Shaping a minibinder against lipid A deacylase

The starting design is a 63-residue minibinder that rests two helices against its target, lipid A deacylase from Aromatoleum, at a site made of strands and loops. All structures and effects described here are predictions, and no binding has been measured.

Target sequence: MRFTRRWRPPGLAGGMSFALALFAAATTCPAAQGVALQAGSYDSVDSVGVQWLLPVWYRAEWKNWRIASHPELQLNLLRSHSDKAAQAGAFATFRISPIRSGAYPYLEAGLGLHLFSEKKVGRRNLSTRFQFGELIGAGIAWGGRAGGEGETSVGLRLSHYSNAGLKQPNHGIEVFQLTVSHRF

Starting design: LLELARIFFKNAAKNAKQLDKDLDDDDVSPQDKFSKFLDIILQILLGTVLTIIYYFFFVKPNQ

Computed backbone of the complex, before any changes:
């Protein structure tokens, strides 16, 4: 952009504005990303997976409570008896937690879009590779501000995937996992 | 977008009626009952999210 009306001479004020711009860019894209490992078993469906946690894109505080939302990408490998499948997708995940120093509990919920490598997993007939997803979870987090650099969390997550009735049969599939995450 | 939201709500209503029948049916496994309950929740959430998206991105800016 060739508009120079925003230009100002370097100095203390210019340094502060530049630092604020860098901080804003770091907190909006791709600031405080993270990874998670997850594994579990539910109703003869075993799973292992990884997540890529993207930066928090929404924060709100109310009294002593915090809500934060982040997008996440995930990849799971599922096994039910001799059947195997891969699942990949994205969730928009919302966490609510008390504002406190040190370790804090959280609840989370999410909604997402996913692809499965198979249309059936064990006895669960999904009818389509595309699936909608929902999750709930709870855990403990520590080591940084919520959604910030250094945060570590350990939690349990129950997710449900289905085609939401767009094609029958729609048995859906539930996945229950222990999830460990770290942001950096 | 609004028509898809109506489909999700309609599917949720169908599943709710079927779950009501399934709760009295001992041949339906507890897992299948729970899966249907979760699917009803998902359908309502999807319908609600699509309705909100429609309002804020297609109705509100045109007023």
């Amino acid at each position: 952009m060739r508009f120079t009306r925003r230009w100002r001479p370097p100095g203390l004020a210019g340094g502060m504005s530049f630092a604020l711009a860098l901080f804003a860019a770091a907190t909006t894209c791709p600031a405080a990303q993270g990874v998670a490992l997850q594994a579990g078993s539910y109703d003869s469906v075993d799973s292992v997976g990884v997540q890529w946690l993207l930066p928090v894109w929404y924060r709100a505080e109310w009294k002593n409570w915090r809500i934060a939302s982040h997008p996440e990408l995930q990849l799971n490998l599922l096994r039910s008896h001799s059947d195997k499948a891969a699942q990949a997708g994205a969730f928009a995940t919302f966490r609510i937690s008390p504002i406190r120093s040190g370790a804090y509990p959280y609840l989370e919920a999410g909604l997402g879009l996913h692809l499965f490598s198979e249309k059936k997993v064990g006895r669960r007939n999904l009818s389509t590779r595309f699936q909608f997803g929902e999750l709930i979870g709870a855990g403990i987090a520590w080591g940084g501000r919520a959604g910030g650099e250094g945060e570590t969390s350990v939690g349990l997550r129950l997710s449900h995937y289905s085609n939401a009735g767009l094609k029958q049969p729609n048995h859906g599939i539930e996945v229950f996992q222990l999830t460990v995450s770290h942001r950096f | 977008l609004l028509e898809l939201a109506r489909i999700f709500f309609k599917n949720a209503a169908k599943n709710a009626k079927q779950l009501d029948k399934d709760l009295d049916d001992d041949d339906v496994s507890p897992q299948d009952k729970f899966s249907k309950f979760l699917d009803i929740i998902l359908q309502i959430l999807l319908g609600t999210v699509l309705t909100i998206i429609y309002y804020f991105f297609f109705v509100k800016p045109n007023q």

On the binder's first helix, Phe8 lies against the target's Phe132, Ala164 and Leu166, while Asn11 hydrogen-bonds to the backbone of Ala164 and Gly165. The second helix supplies most of the interface. Toward one end, its Asp32 forms salt bridges with the target's Arg123 and Arg124, and its Ser35 and Asp39 make hydrogen bonds. Further along, its Leu38, Leu42, Leu45 and Leu46 cover the target's strands from His160 to Leu111.

Each step makes replacements in the binder and is compared with the parent sequence, the best design up to that point.

1. Should we expect Asp32Glu, Leu42Glu and Leu46Ser to boost binding? Result: No, expect a steep decline. The variant has no reliable pose, so only the parent's contacts offer clues. Leu42 touches the target's Phe132 and Glu134, and a glutamate here would probably crowd like charges together. Serine offers little of the greasy surface that Leu46 presents to the target's Leu111 and Phe132. Glu32 keeps its charge but has a longer reach.

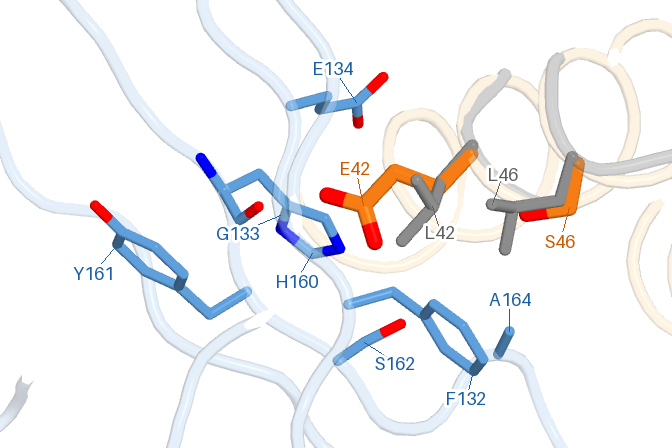
Leu42Glu and Leu46Ser overlaid on the parent's pose near Phe132, Glu134 and His160, with old side chains gray, new ones orange and target residues blue. Here and below, any dashes link polar atoms that lie close in one sampled model; the text counts only contacts that most of the models share.

2. Is the Asp32Asn, Ser35Ile variant expected to keep, gain or lose binding? Result: It is likely to lose a great deal. Again, no dependable pose emerges. Asparagine lacks the charge that pairs Asp32 with the target's Arg123 and Arg124, and isoleucine lacks the hydroxyl that links Ser35 to the target's Arg124 and Glu174. Either loss could undo this polar cluster.

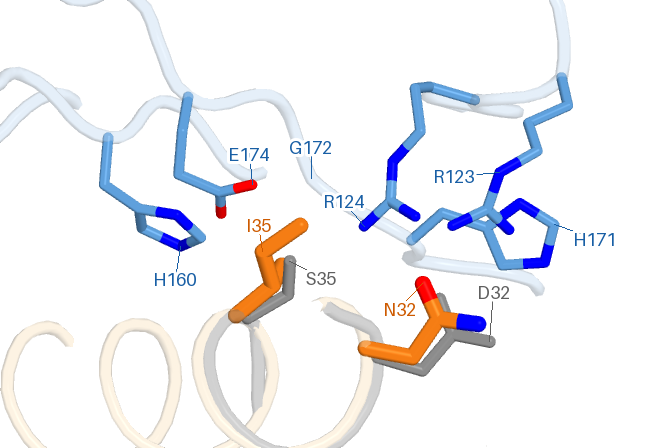
Asp32Asn and Ser35Ile overlaid on the parent's pose near Arg123, Arg124 and Glu174.

3. Would a variant with Phe8Leu and Ile41Met outcompete the parent sequence? Result: No, it is predicted to lose. Where Phe8 spans the target's Phe132, Ala164 and Leu166, leucine only grazes Ala164. Met41, like the isoleucine before it, hardly reaches the target's Glu134. Elsewhere, the binder's Leu42 gains contact with the target's His160, and Val49 loses its packing on Leu111. The missing aromatic ring seems the likelier cause.

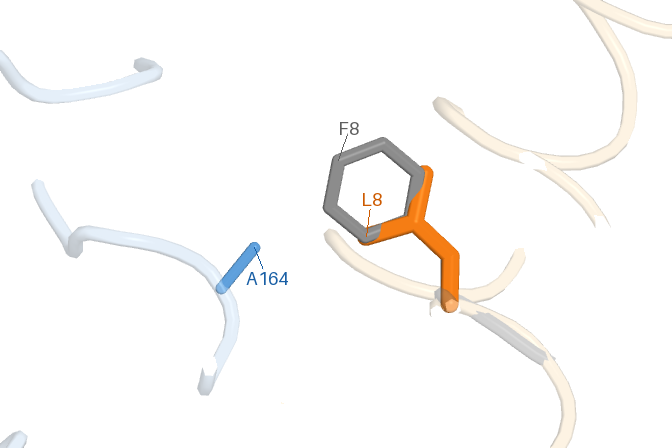
Phe8Leu beside Ala164, with the parent overlaid on the new pose.

4. Does the Gln31Tyr, Leu38His variant gain or lose predicted affinity? Result: It loses heavily in the model. No trustworthy pose is found. In the parent, Gln31 rests on the target's Tyr42 and Asp43, and Leu38 on its His160 and Glu174. Both replacements put a rigid ring into an occupied spot, so poor fit is plausible at either.

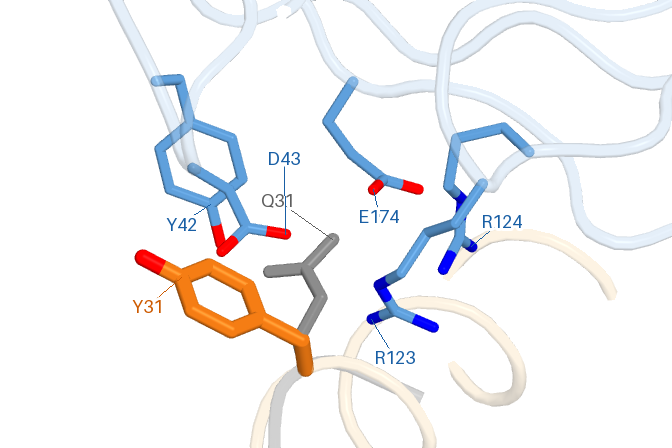
Gln31Tyr overlaid on the parent's pose near Tyr42, Asp43 and Arg123.

5. Would Ile41Ser and Gln43Glu be expected to raise or lower binding? Result: Raise it, most likely. Ile41 barely reaches the target's Glu134, whereas serine hydrogen-bonds to it, giving the carboxylate a polar partner. Glu43 still leans on the target's Ala164 but loses glutamine's hydrogen bond to that backbone, and the binder's Leu42 adds contact with the target's His160. The serine bond is an attractive explanation, though it is not tested alone. Both replacements are carried forward.

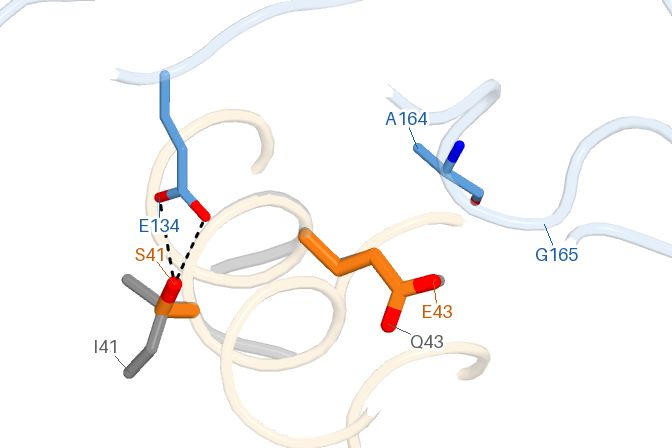
Ile41Ser and Gln43Glu with Glu134, Ala164 and Gly165.

6. Are Leu38Tyr and Leu42Thr favourable changes for predicted binding? Result: No, they are predicted to be very unfavourable. The model cannot place this variant with confidence. Tyrosine may be too bulky for Leu38's seat on the target's His160 and Glu174. Threonine is shorter and more polar than Leu42, and may fail to cover the target's Phe132, Glu134 and His160.

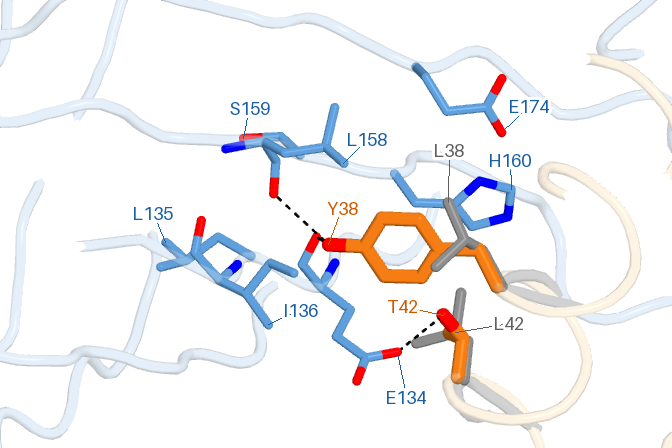
Leu38Tyr and Leu42Thr near Glu134, Leu158, His160 and Glu174.

7. Should we expect a boost in binding from Leu38Arg and Glu43Leu? Result: No, a sharp decline is likely. Arginine might look like a partner for the target's Glu174, yet no convincing pose forms. Its long, charged side chain may not fit where leucine packs. Leu43 also changes what faces the target's Ala164, so the two effects cannot be separated.

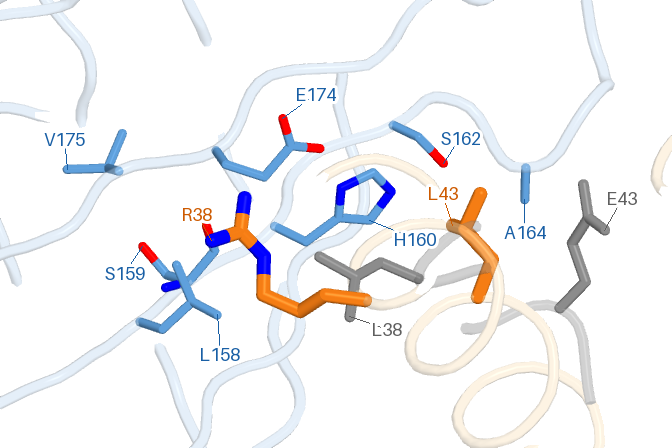
Leu38Arg and Glu43Leu overlaid on the parent's pose near His160, Ala164 and Glu174.

8. With Ile7Val, Leu38Lys and Asp39Arg, is the binder expected to keep, gain or lose binding? Result: It is likely to lose much of it. The pose is again uncertain. Ile7 only brushes the target's Leu166, so suspicion falls on the other two. Lysine brings a charge into Leu38's packing site, and arginine is a poor stand-in for the short Asp39, which hydrogen-bonds to the target's Ser162 and Asn170.

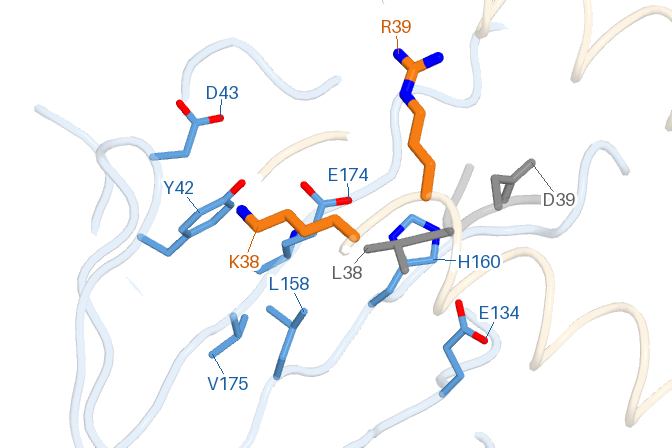
Leu38Lys and Asp39Arg overlaid on the parent's pose near Glu134, His160 and Glu174.

9. Would the Gln18Asp, Leu42Gln, Ile52Pro variant outcompete the parent sequence? Result: No, it is predicted to lose by a wide margin. Gln42 still packs against the target's Phe132 and Glu134 and adds hydrogen bonds to Phe132, Glu134 and Ser162. However, it gives up His160, and the binder's Val49 slips from the target's Leu111. Positions 18 and 52 make no lasting target contact, but proline may disrupt the second helix. Extra hydrogen bonds do not guarantee a better design.

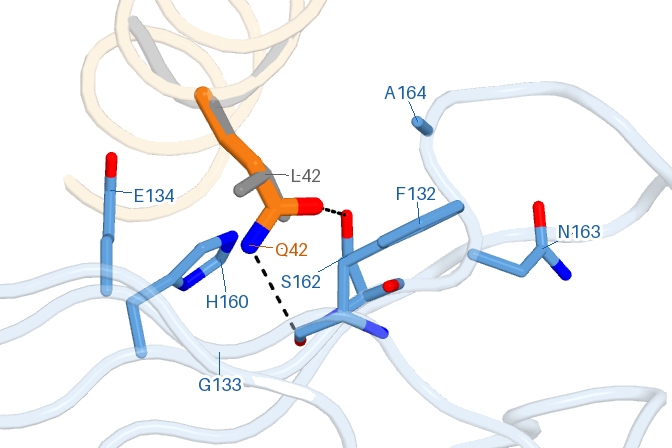
Leu42Gln near Phe132, Glu134, His160 and Ser162, with the parent overlaid on the new pose.

10. Are Leu4Ile, Phe8Tyr and Leu46Ile together expected to add or cost affinity? Result: They cost a lot of predicted affinity. Position 4 loses its light touch on the target's Leu166. Tyr8 keeps the target's Ala164 but not Phe132 or Leu166, and Ile46 keeps Phe132 but not Leu111. The binder's Asn11 also loses its bond to the target's Ala164 backbone. This hydrophobic patch appears sensitive to small changes in shape or polarity.

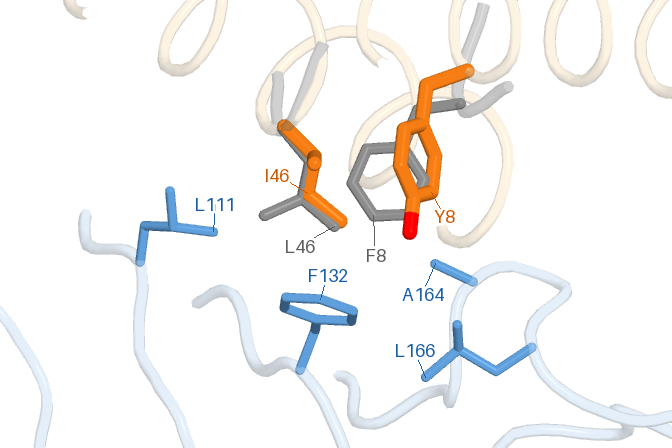
Phe8Tyr and Leu46Ile with Leu111, Phe132, Ala164 and Leu166.

11. Relative to the parent sequence, would Phe34Met and Ser35Thr be expected to raise or lower binding? Result: They are predicted to lower it. Met34 gives up phenylalanine's contact with the target's Leu158 and just skims Tyr42. Thr35 preserves the hydrogen bonds to the target's Arg124 and Glu174 and adds packing against Gly172 and Glu174. Its extra methyl may crowd the site, but the contacts do not settle the cause.

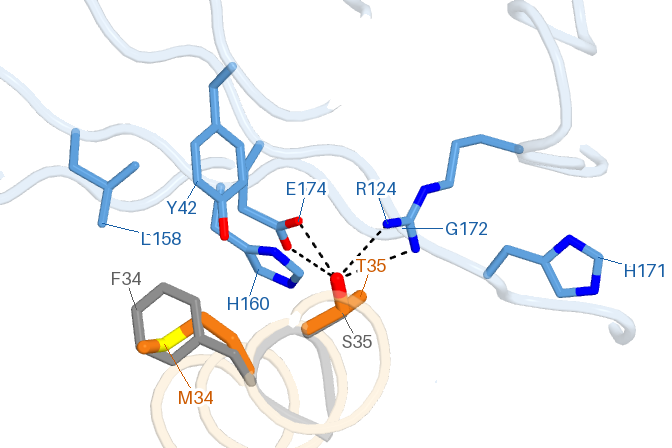
Phe34Met and Ser35Thr near Tyr42, Arg124, Leu158 and Glu174.

12. Is the pair Leu45Gln and Phe56Glu favourable for modelled binding? Result: Yes, the prediction is favourable. Gln45 keeps leucine's contact with the target's Leu111, and its amide adds a hydrogen bond to Glu134. Glutamine seems well suited to this border between greasy and charged surface. Position 56 has no steady target contact before or after, though an indirect contribution is possible. Both replacements join the parent sequence.

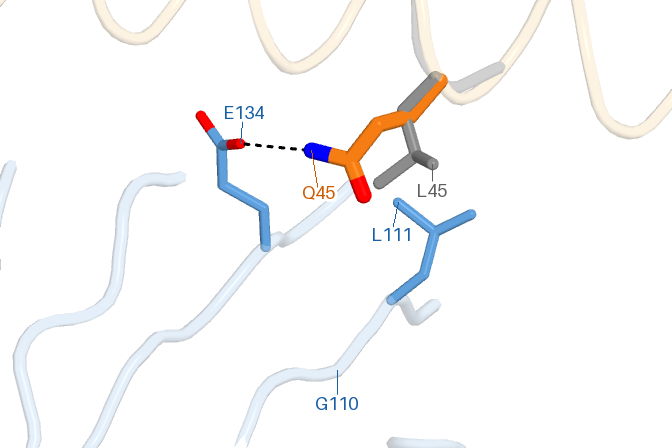
Leu45Gln with Gly110, Leu111 and Glu134.

13. Should we expect Leu38Met and Asp39Gln to strengthen binding? Result: No, expect a large drop. Met38 keeps the target's His160 but trades Glu174 for Glu134. Gln39 reaches the backbone of the target's Asn170 and loses aspartate's bond to Ser162. The binder's Leu42 gains a backbone hydrogen bond to Glu134 but stops packing on Ser162, and its Asn11 stops packing on Gly165. The longer side chains may unsettle the whole fit.

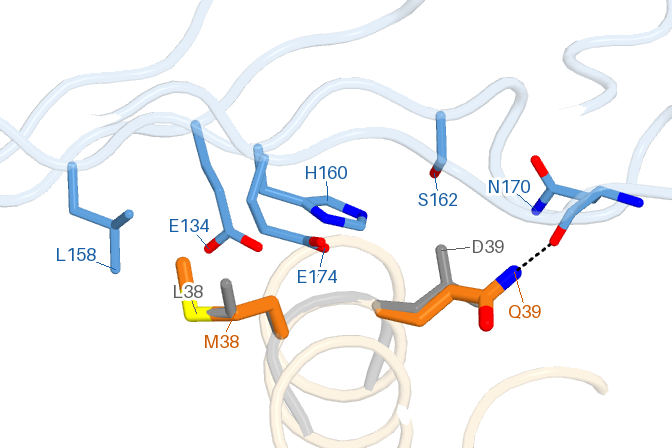
Leu38Met and Asp39Gln near His160, Ser162, Asn170 and Glu174, with the parent overlaid on the new pose.

14. Is the Asn15Asp, Asp24Lys, Phe34Leu variant expected to keep, gain or lose binding? Result: It is likely to gain. The contacts do not explain why. Positions 15 and 24, on the first helix, make no sustained target contact, and Leu34 leaves the target's Leu158 for a glancing touch on Tyr42. Met34 shifted in the same way in step 11, so losing Leu158 is probably not enough to explain that decline. All three replacements are carried forward.

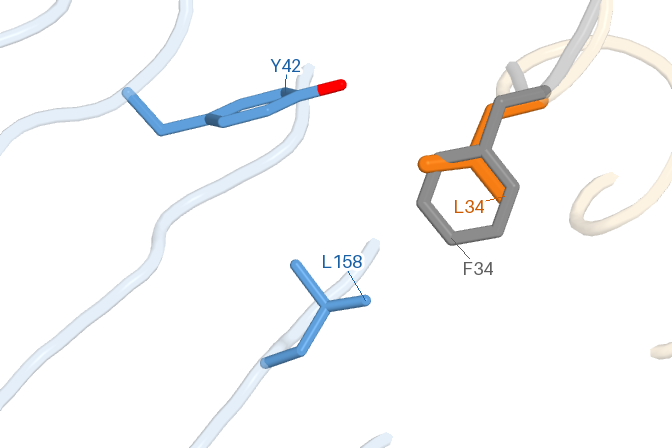
Phe34Leu with Tyr42 and Leu158.

15. Would the Thr48Ile, Val49Ala variant outcompete the parent sequence? Result: Probably not; they are predicted to be evenly matched. Position 48 stays clear of the target, and by now Val49 only grazes the target's Leu111, as does alanine. There seems little to gain or lose here, and the parent is retained.

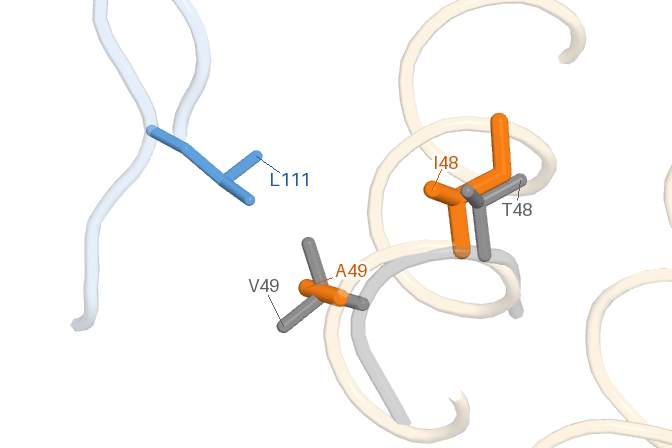
Thr48Ile and Val49Ala with Leu111.

16. Does the Lys36Leu, Ile40Val variant gain or lose computed affinity? Result: Neither; predicted affinity is about the same. Both positions are on the second helix, but neither holds a target contact before or after, which may be why even removing a charge matters little. The parent stays.

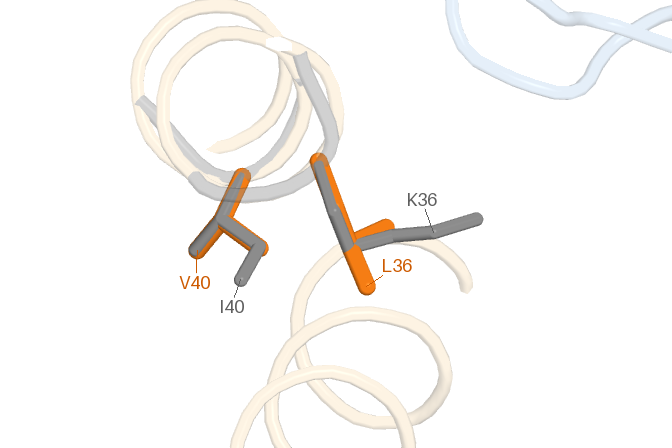
Lys36Leu and Ile40Val, with no target residue close enough to draw.

17. Would Lys36Leu, Val49Ala and Ile53Leu be expected to raise or lower binding? Result: Neither; they are predicted to leave it about unchanged. Position 49 loses its faint contact with the target's Leu111, while positions 36 and 53 remain outside the interface. That contact appears dispensable, and the parent is kept.

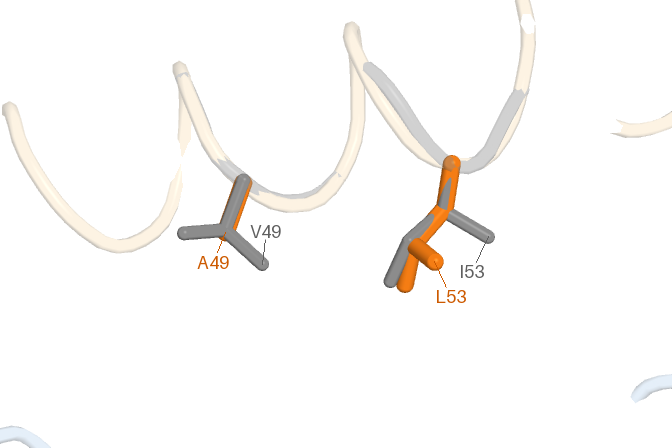
Val49Ala and Ile53Leu, with the parent overlaid on the new pose and no target residue near enough to draw.

18. Are Asp20Lys, Val49Ala and Ile53Leu expected to be favourable for binding? Result: They are predicted to be neutral. Ala49 brushes the target's Leu111, and neither position 53 nor the reversed charge at position 20 engages the target. The binder's Leu42 loses its packing on the target's Ser162 at no evident cost. The parent stands.

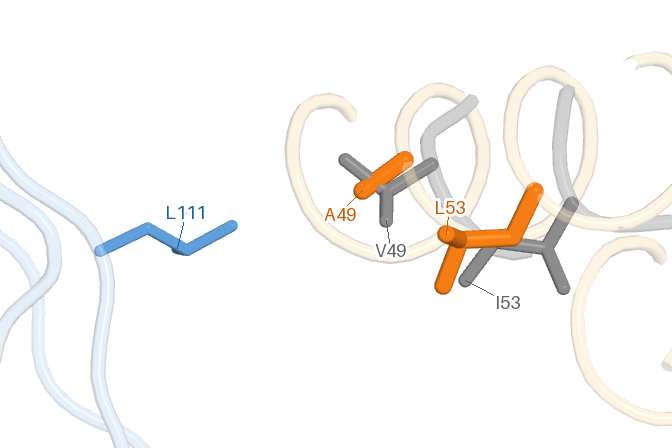
Val49Ala and Ile53Leu with Leu111.

The best design is the one from step 14, which carries Asn15Asp, Asp24Lys, Phe34Leu, Ile41Ser, Gln43Glu, Leu45Gln and Phe56Glu. Its interface is modelled with confidence, and it is predicted to bind far better than the start.

Final design: LLELARIFFKNAAKDAKQLDKDLKDDDVSPQDKLSKFLDISLEIQLGTVLTIIYYEFFVKPNQ

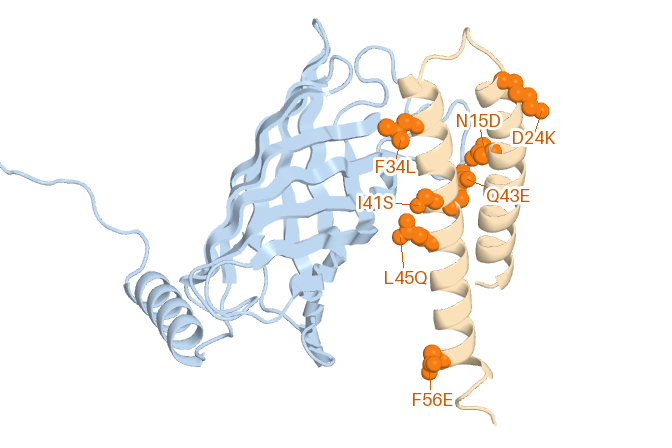
The whole final complex, with the target pale blue, the binder pale orange and side chains that differ from the start as orange spheres.

What does this target want from a binder? Because replacements always came in groups, the answer for any single position is an inference. The predictions favor keeping a hydrophobic core: Phe8 on the target's Phe132, Ala164 and Leu166, Leu38 on its His160 and Glu174, Leu42 on its Phe132 and Glu134, and Leu46 on its Leu111 and Phe132.

Around that core, they favor short polar side chains: Asp32 for the target's Arg123 and Arg124, Ser35 for Arg124 and Glu174, Asp39 for Ser162 and Asn170, and Asn11 for the backbone of Ala164 and Gly165. The clearest opportunity is the target's Glu134, which gains neutral hydrogen-bond donors, the binder's Ser41 and Gln45, in separate improving steps. Binder position 34 can do without an aromatic ring, and positions 20, 36, 40, 48, 49 and 53 tolerate the changes tried.

The predictions argue against charges or rings at binder position 38, polar residues at 42, larger side chains at 35 and 39, and proline within the second helix. Even conservative changes call for caution at positions 8, 32, 38 and 46, since every variant that altered one of them is predicted to bind less well.